# Fitting a nanobody to a Rhizobium DUF982 protein

A lone tryptophan, on the N-terminal loop beside a largely hydrophobic helical face, marked the site on this DUF982 domain-containing protein from Rhizobium. All structures and binding outcomes here were computed, not measured.

Target sequence: MEWDTPIEFDPVILMFHDPDRLLSVRTAIGAANALMKEFPCDDGEEFLAAIKVCLDVVQGNAAPGELRAAIIRAAAEAGITAIAVLH

Starting nanobody: EVQLVESGGGLVQPGRSLTLSCAASGFTLNDFFGGWYRQAPGKQRELVAAILARFSSYADSVKGRFTISRDNAKNSIYLQMNSLRPEDTALYYCAANVDDYTPPAYWGQGTQVTVSS

Predicted complex (target, then binder):
């Protein structure tokens, strides 16, 4: 059985190198997975804040846009280029 | 094949405790998102507890009574439920992600918890 009801926000494109690849992040679970799997450090201030916001969003205690902003800050902290996609 | 199997449900009296278990196979839980949801008849599914890395969160209705934990050696997620109330009666589902950035969460078949005199 698969969970198919994502909590979504306007996409953020994360740019990675070696090899060059793009990752589109637009769900709370997708953001959590990107933070855990692709970020180079797991102890930065913005990284930890983004993890906590992930939990707040899935619990309904924060808006999805707050997570979008938090992942952009975490990417900047980690030296990852983030491109915000707007409507 | 990815599979989550919940167990530990049952019929208990108000005020008692139960421990729910969720064993994952076909993938490794690690520190990724895991959660316990519940659904009572006629109600929407509700996130009861979640764990991500070393952090946990809880629905207001269960704070102080329920504790989520993960044992990576057993590839399992647990829910300790204390001071159970009739309104905790529901089918409890374990959910976890596998290794994709827009993944479906996987659900088990659920384990029934019934709190009644």
């Amino acid at each position: 059985m698969e969970w198919d009801t994502p909590i979504e926000f306007d996409p953020v494109i994360l740019m990675f190198h070696d090899p060059d690849r793009l990752l589109s992040v637009r769900t709370a679970i997708g953001a959590a997975n990107a933070l855990m799997k692709e970020f180079p450090c797991d102890d930065g201030e913005e990284f930890l804040a983004a993890i906590k916001v992930c939990l707040d969003v899935v619990q309904g205690n924060a808006a999805p846009g707050e997570l979008r902003a938090a992942i952009i800050r975490a990417a900047a902290e980690a030296g990852i280029t983030a491109i915000a996609v707007l409507h | 094949e990815v599979q989550l199997v919940e167990s530990g449900g049952g019929l208990v009296q108000p005020g008692r405790s139960l421990t729910l278990s969720c064993a994952a196979s076909g993938f490794t839980l690690n520190d990724f998102f895991g959660g316990w949801y519940r659904q009572a008849p006629g109600k929407q599914r509700e996130l009861v507890a979640a764990i991500l890395a070393r952090f946990s969160s809880y629905a207001d209705s269960v704070k102080g009574r329920f504790t989520i934990s993960r044992d990576n050696a057993k590839n399992s997620i647990y829910l300790q439920m204390n001071s159970l109330r009739p309104e905790d009666t529901a089918l409890y589902y374990c959910a976890a992600n596998v290794d994709d950035y827009t993944p479906p969460a996987y659900w088990g078949q659920g384990t029934q918890v019934t709190v009644s005199s």

Numbering is sequential along each chain, with no antibody scheme applied. Initially, the target's Trp3 lay against binder Ala105 and Trp107. CDR1 covered target Ile29, Met36 and Lys37, while CDR2 set Leu52 and Phe55 against the helix bearing target Ile51. Binder Ser57 hydrogen-bonded to target Gln59. A script made each variant from the running best, beginning with this design.

## 1. N97S/V98H/D100P

N97S/V98H/D100P was predicted to be highly detrimental to binding and was dropped. In CDR3, Asn97 had rested on target Ile29, Asp100 had made a backbone hydrogen bond with target Asn33, and Val98 had lacked a steady partner. The variant could not be placed reliably, and no single change could be blamed.

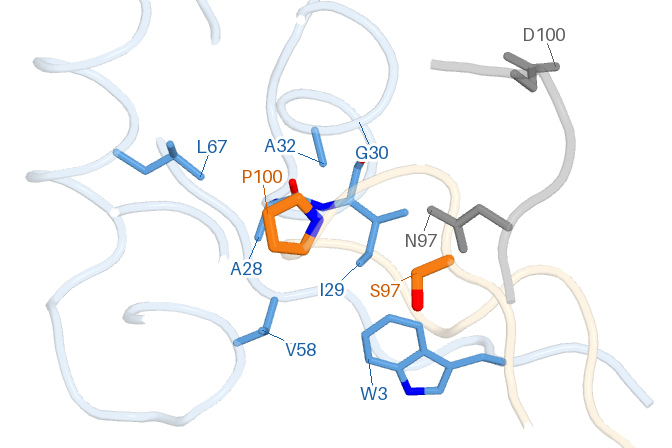
D100P and N97S overlaid on the earlier pose near target Ile29 and Gly30, with old side chains gray, new ones orange and target residues blue. The close-ups each come from a single predicted structure, whose polar contacts are dashed; only those that persist from model to model count as bonds in the text.

## 2. F33L/V98H/P103D

With F33L/V98H/P103D, the nanobody was expected to bind more readily and became the running best. In CDR1, Phe33 had contacted target Ile29 and Val58, whereas Leu33 met Trp3. In CDR3, His98 grazed target Asn33, and position 103 still made no lasting contact. Leucine may have suited the indole, but its contribution was not isolated.

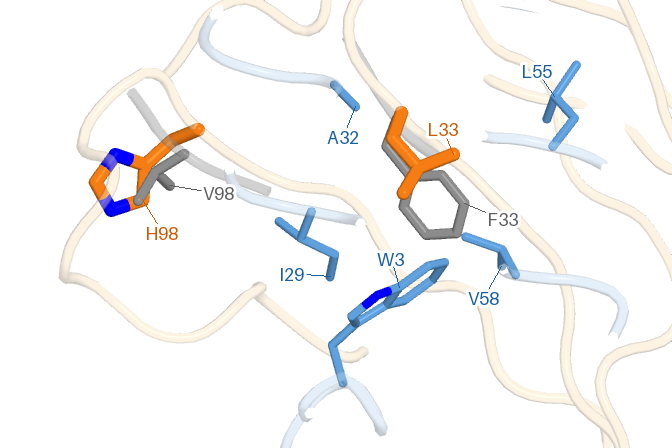
F33L and V98H with target Trp3, Ile29 and Val58.

## 3. F55G/Y58P/D99Q

The F55G/Y58P/D99Q variant showed far poorer predicted binding and was discarded. Binder Phe55 had covered target Leu48, Ile51 and Lys52, while binder Tyr58 and Asp99 had made backbone hydrogen bonds with target Gln59 and Lys37, respectively. No dependable pose emerged. Proline might have distorted CDR2, though the changes were confounded.

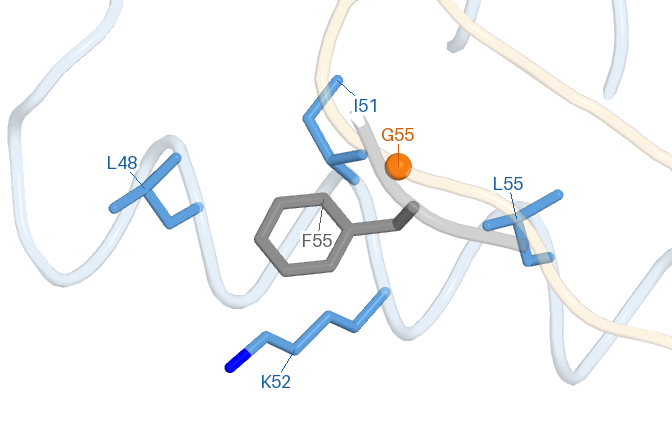
F55G overlaid on the earlier pose beside target Leu48, Ile51 and Lys52.

## 4. D100E

D100E was predicted to be roughly neutral and was not kept. Binder Asp100 by now only brushed target Lys37, and glutamate found no regular partner. Lengthening so peripheral an acid apparently mattered little.

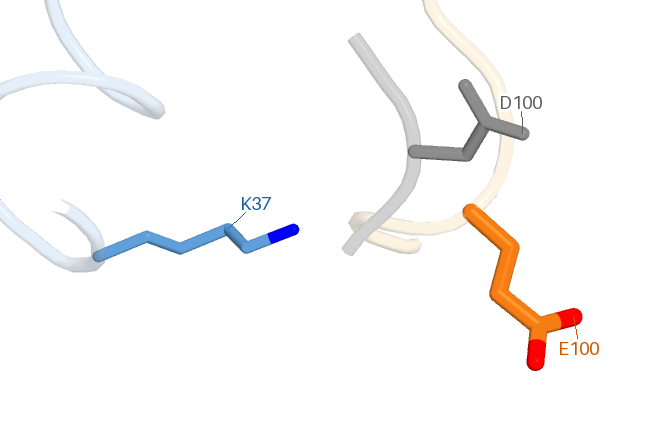
D100E with target Lys37.

## 5. S57N/A95L

Carrying S57N/A95L, the nanobody was expected to bind much as before, so the running best stood. In CDR2, Asn57 preserved serine's contacts with target Leu55 and Gln59 and added a hydrogen bond to the Leu55 backbone. In CDR3, Leu95 lay on target Trp3 as alanine had. Binder Leu47 lost its backbone bond with target Gln59, perhaps offsetting any gain.

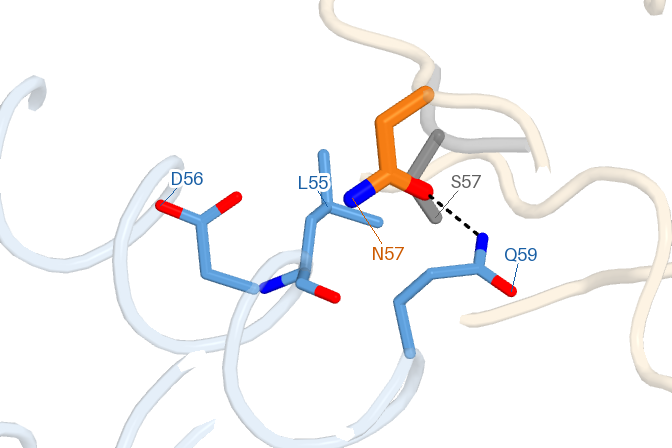
S57N with target Leu55, Asp56 and Gln59.

## 6. D31K

The D31K variant showed better predicted binding and was carried forward. In CDR1, Asp31 had skimmed target Met36, and lysine lightly touched both Met36 and Lys37. Binder Leu33 gained target Val58, but binder Phe32 left Met36 and the bond between binder Leu47 and target Gln59 disappeared. These contacts did not clearly explain the gain, although a positive charge may have suited the target's overall acidity.

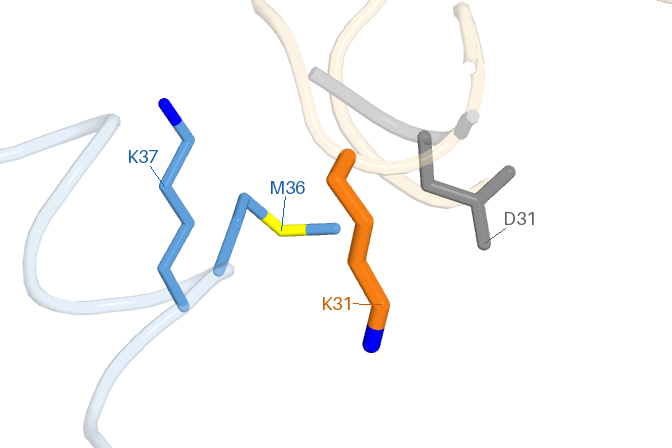
D31K with target Met36 and Lys37.

## 7. A53G/Y101D

A53G/Y101D was computed to be beneficial and became the running best. Removing the methyl at CDR2 position 53 loosened contact with target Met36. In CDR3, Tyr101 had by then scarcely reached target Thr27, whereas aspartate hydrogen-bonded to it and nestled against Ile29 and Gly30. A short carboxylate often suits the start of a helix, but either change could have supplied the benefit.

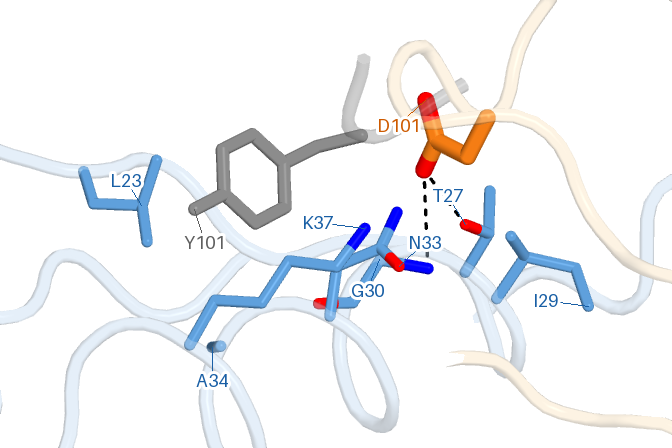
Y101D with target Thr27, Ile29 and Gly30.

## 8. S57K

Given S57K, the nanobody was predicted to bind far less readily, and the change was rejected. Binder Ser57 had sat against target Leu55 and hydrogen-bonded to Gln59; with lysine, the pose became uncertain. Since asparagine had been tolerated, lysine's length or charge was probably the difficulty.

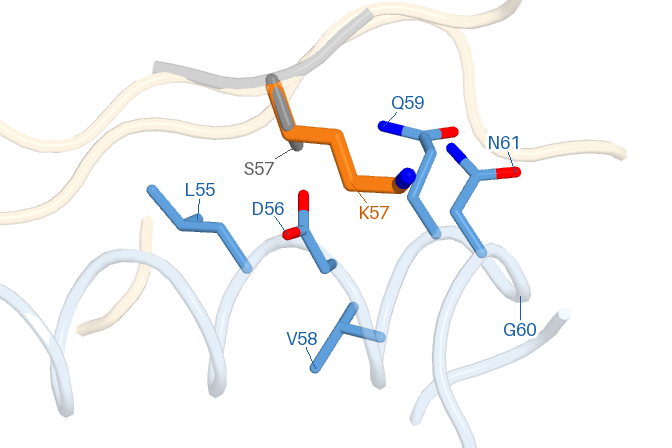
S57K overlaid on the earlier pose near target Leu55 and Gln59.

## 9. F55G

The F55G variant showed essentially unchanged predicted binding and was not adopted. The ring's packing against target Leu48, Ile51 and Lys52 gave way to glancing contact with Ile51 and Leu55, and binder Asp101 stopped packing against target Thr27. Binder Arg54 gained target Asp43, possibly compensating. This cast suspicion on the other two changes in variant 3.

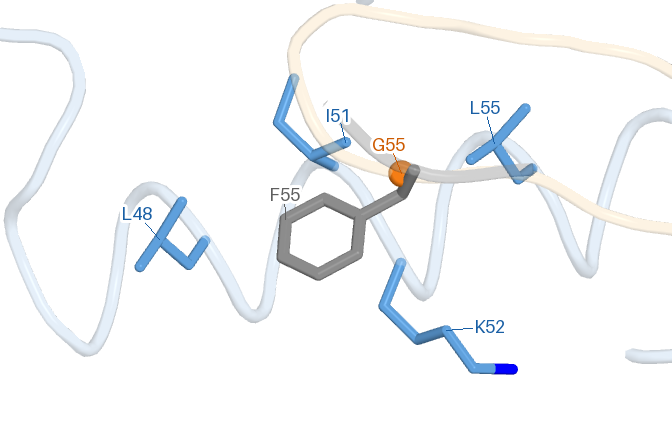
F55G with target Leu48, Ile51, Lys52 and Leu55.

## 10. G53D

G53D was predicted to be detrimental and was dropped. Aspartate pressed on target Met36, which glycine had only grazed. Binder Arg45 gained a salt bridge with target Glu2, but binder Asp101 lost its hold on target Thr27. Stripping water from a carboxylate beside methionine may have cost more than the contact returned.

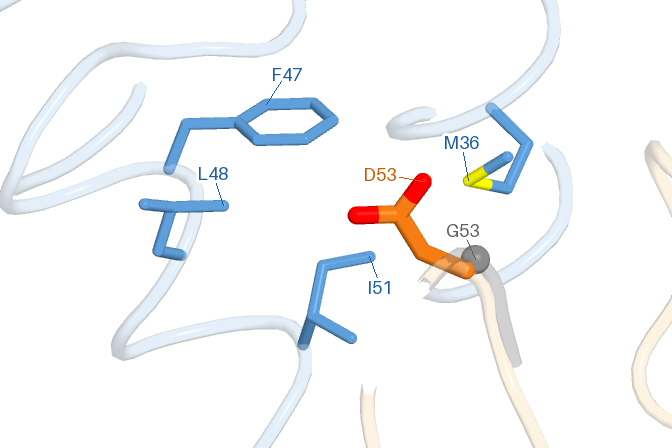
G53D with target Met36, Phe47, Leu48 and Ile51.

## 11. A50H

With A50H, the nanobody was expected to bind far less readily, so alanine stayed. This CDR2 methyl had lightly touched target Trp3, Leu55 and Gln59, while histidine leaned on Val58. The ring was probably too bulky for the space between those residues.

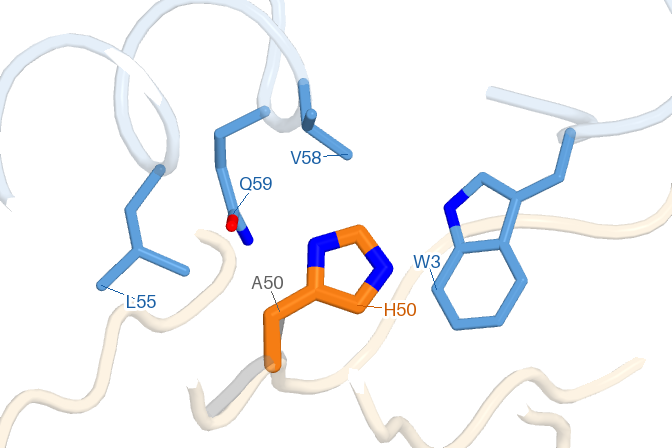
A50H with target Trp3, Leu55, Val58 and Gln59.

## 12. G34L/S57T

The G34L/S57T variant showed far poorer computed binding and was set aside. Gly34 in CDR1 had just reached target Trp3, and binder Ser57 had engaged target Leu55 and Gln59. No trustworthy pose remained. Either leucine's bulk or threonine's branching could have disturbed the fit.

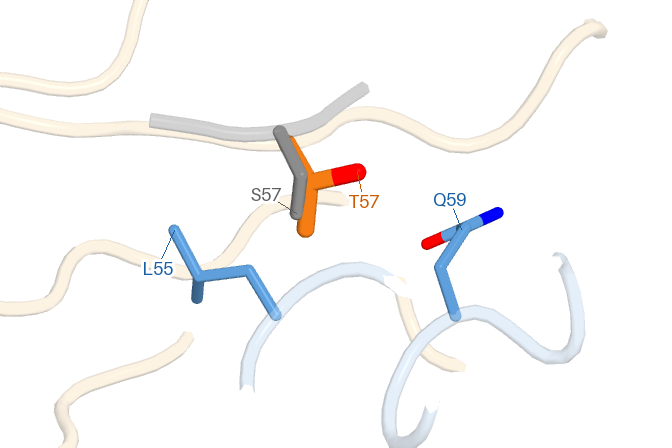
S57T with target Leu55 and Gln59.

## 13. R54L/D101F

R54L/D101F was modelled as detrimental and was not retained. In CDR2, Arg54 had contacted target Leu48 and hydrogen-bonded to the Asp42 backbone; leucine did neither. Binder Phe101 merely brushed target Ile29, giving up aspartate's packing and its bond to Thr27. A new salt bridge from binder Arg45 to target Asp4 apparently could not repay these losses.

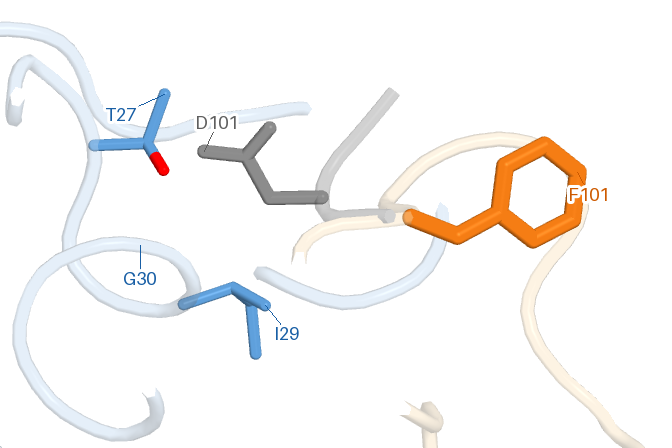
D101F with target Thr27, Ile29 and Gly30.

## 14. G35K/I51L

Bearing G35K/I51L, the nanobody was predicted to bind much less readily, and the running best held. Gly35 in CDR1 had made marginal contact with target Trp3, as had Ile51 in CDR2 with target Leu55. The variant found no convincing placement. Lysine may have crowded the tryptophan, though I51L could also have contributed.

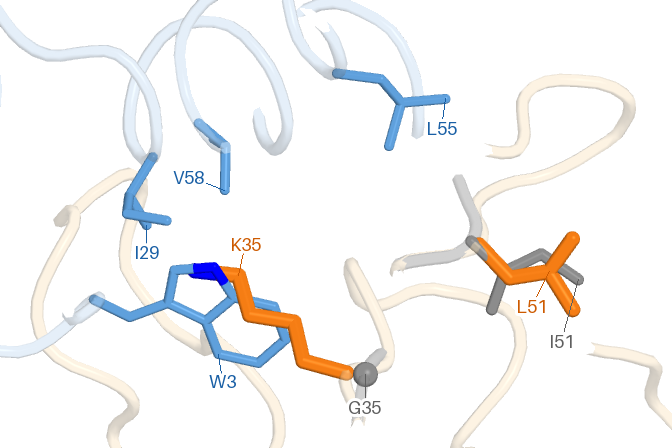
G35K and I51L overlaid on the earlier pose near target Trp3 and Leu55.

## 15. L33F/G53E/F55V

The L33F/G53E/F55V variant showed much poorer predicted binding and was discarded. Binder Leu33 had spanned target Trp3 and Val58, Gly53 had bordered target Met36, and Phe55 had covered the patch around target Ile51. The new pose was unreliable. An acid at 53 echoed variant 10, but its share of the loss was unknown.

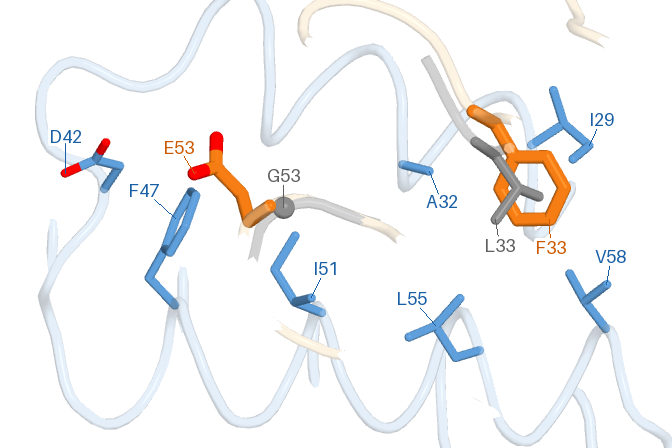
L33F and G53E with target Ile29, Phe47, Ile51 and Val58.

## 16. I51L/H98Y

I51L/H98Y was predicted to be strongly detrimental and was rejected. Binder Leu51 skimmed target Leu55 as isoleucine had. Binder His98 had made a backbone hydrogen bond with target Asn33, whereas tyrosine only grazed Lys37. The larger ring may have displaced CDR3, although I51L, shared with variant 14, was also suspect.

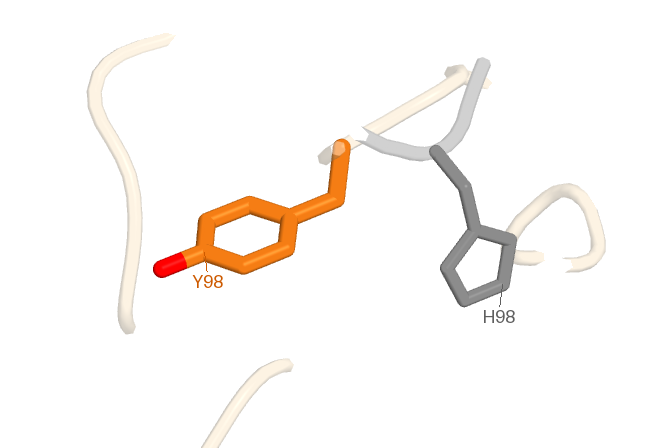
H98Y, with no target residue near enough to draw.

## 17. G34L

With G34L alone, the nanobody was expected to bind more readily and became the running best. Leucine, like glycine, made only faint contact with target Trp3. Binder Tyr58 gained a backbone hydrogen bond with target Gln59, while binder Asp101 let go of target Thr27. The benefit was perhaps indirect, through the nanobody's own packing. It also implicated S57T, alone or in combination, in variant 12.

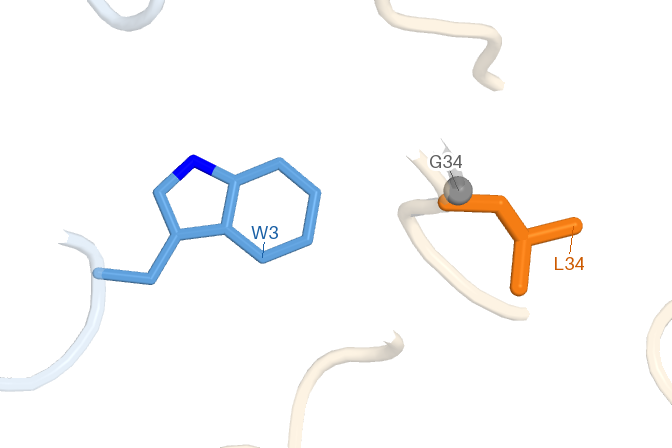
G34L with target Trp3.

## 18. N30S/D100P

The N30S/D100P variant showed far poorer modelled binding and was dropped. CDR1 position 30 still brushed target Met36. Binder Pro100 met target Ile29 where aspartate had had no steady partner, and binder Asn97 gained target Trp3. However, hydrogen bonds vanished between binder Tyr37 and target Met1, and from binder Leu47 and Tyr58 to target Gln59, suggesting a wider shift.

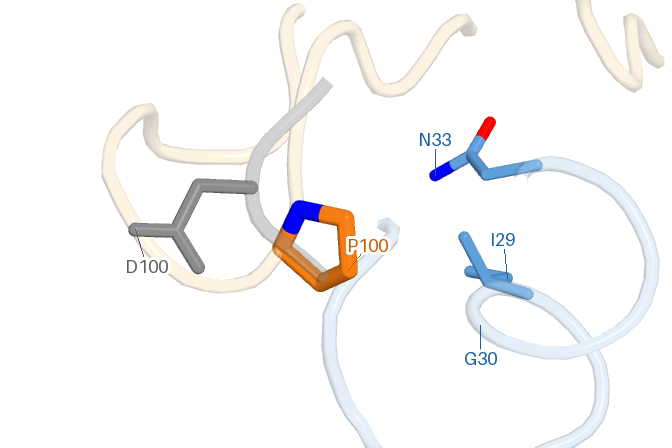
D100P with target Ile29, Gly30 and Asn33.

## 19. D100P

D100P alone was predicted to be severely detrimental and was not kept. Neither residue contacted the target consistently, yet binder Tyr37, Tyr58 and Asp99 lost hydrogen bonds to target Trp3, Gln59 and Asn33, respectively. Glutamate had been tolerated here while every Pro100 variant fared badly, so proline probably restricted the shape of CDR3.

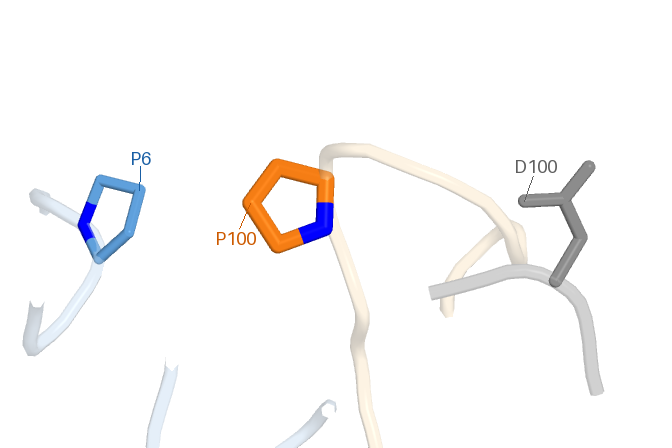
D100P near target Pro6, with the old binder overlaid on the new pose.

## What this target wants

The overall best was variant 17, which carried D31K/F33L/G34L/A53G/V98H/Y101D/P103D. Its predicted binding was far better than the starting design's, and its interface was modelled with confidence.

Final nanobody: EVQLVESGGGLVQPGRSLTLSCAASGFTLNKFLLGWYRQAPGKQRELVAAILGRFSSYADSVKGRFTISRDNAKNSIYLQMNSLRPEDTALYYCAANHDDDTDPAYWGQGTQVTVSS

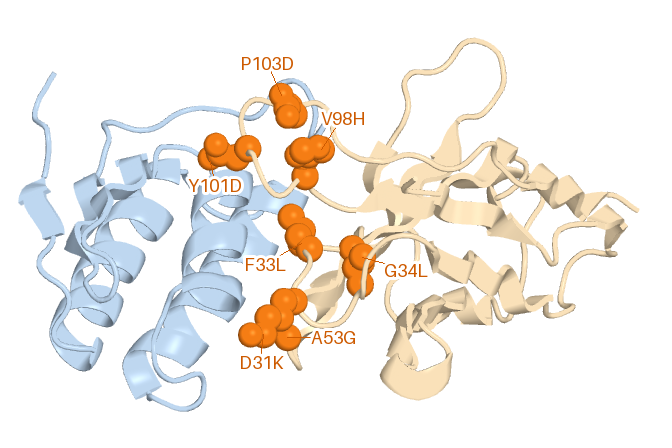
The final complex, with the target pale blue, the binder pale orange and side chains differing from the start as orange spheres.

The predictions favored nonpolar and aromatic cover for target Trp3, supplied by binder Leu33, Tyr37, Ala95 and Ala105, with leucine preferred to glycine at 34. On the helices, binder Leu47 lay on target Val58 and Gln59, and binder Leu52 on target Ala32, Met36, Ile51, Cys54 and Leu55, though neither leucine was varied. Binder Phe55 looked well packed but was dispensable.

Polar contacts framed this core. Target Gln59 took hydrogen bonds from binder Leu47, Ser57 and Tyr58, and target Asn33 from binder residues 97 to 99. Binder Arg45 and Asp99 formed salt bridges with target Glu2 and Lys37, respectively. In the binder, the predictions favored lysine at 31 and serine at 57, where asparagine was also tolerated. Support for Leu33, Gly53, Arg54, His98, Asp101 and Asp103 came wholly or partly from combined changes.

The predictions argued against proline at binder position 100, histidine's bulk at 50, an acid at 53, and lysine or probably threonine at 57. Several of these positions had hardly touched the target, so leaving room and preserving loop shape appeared to matter as much as adding contacts.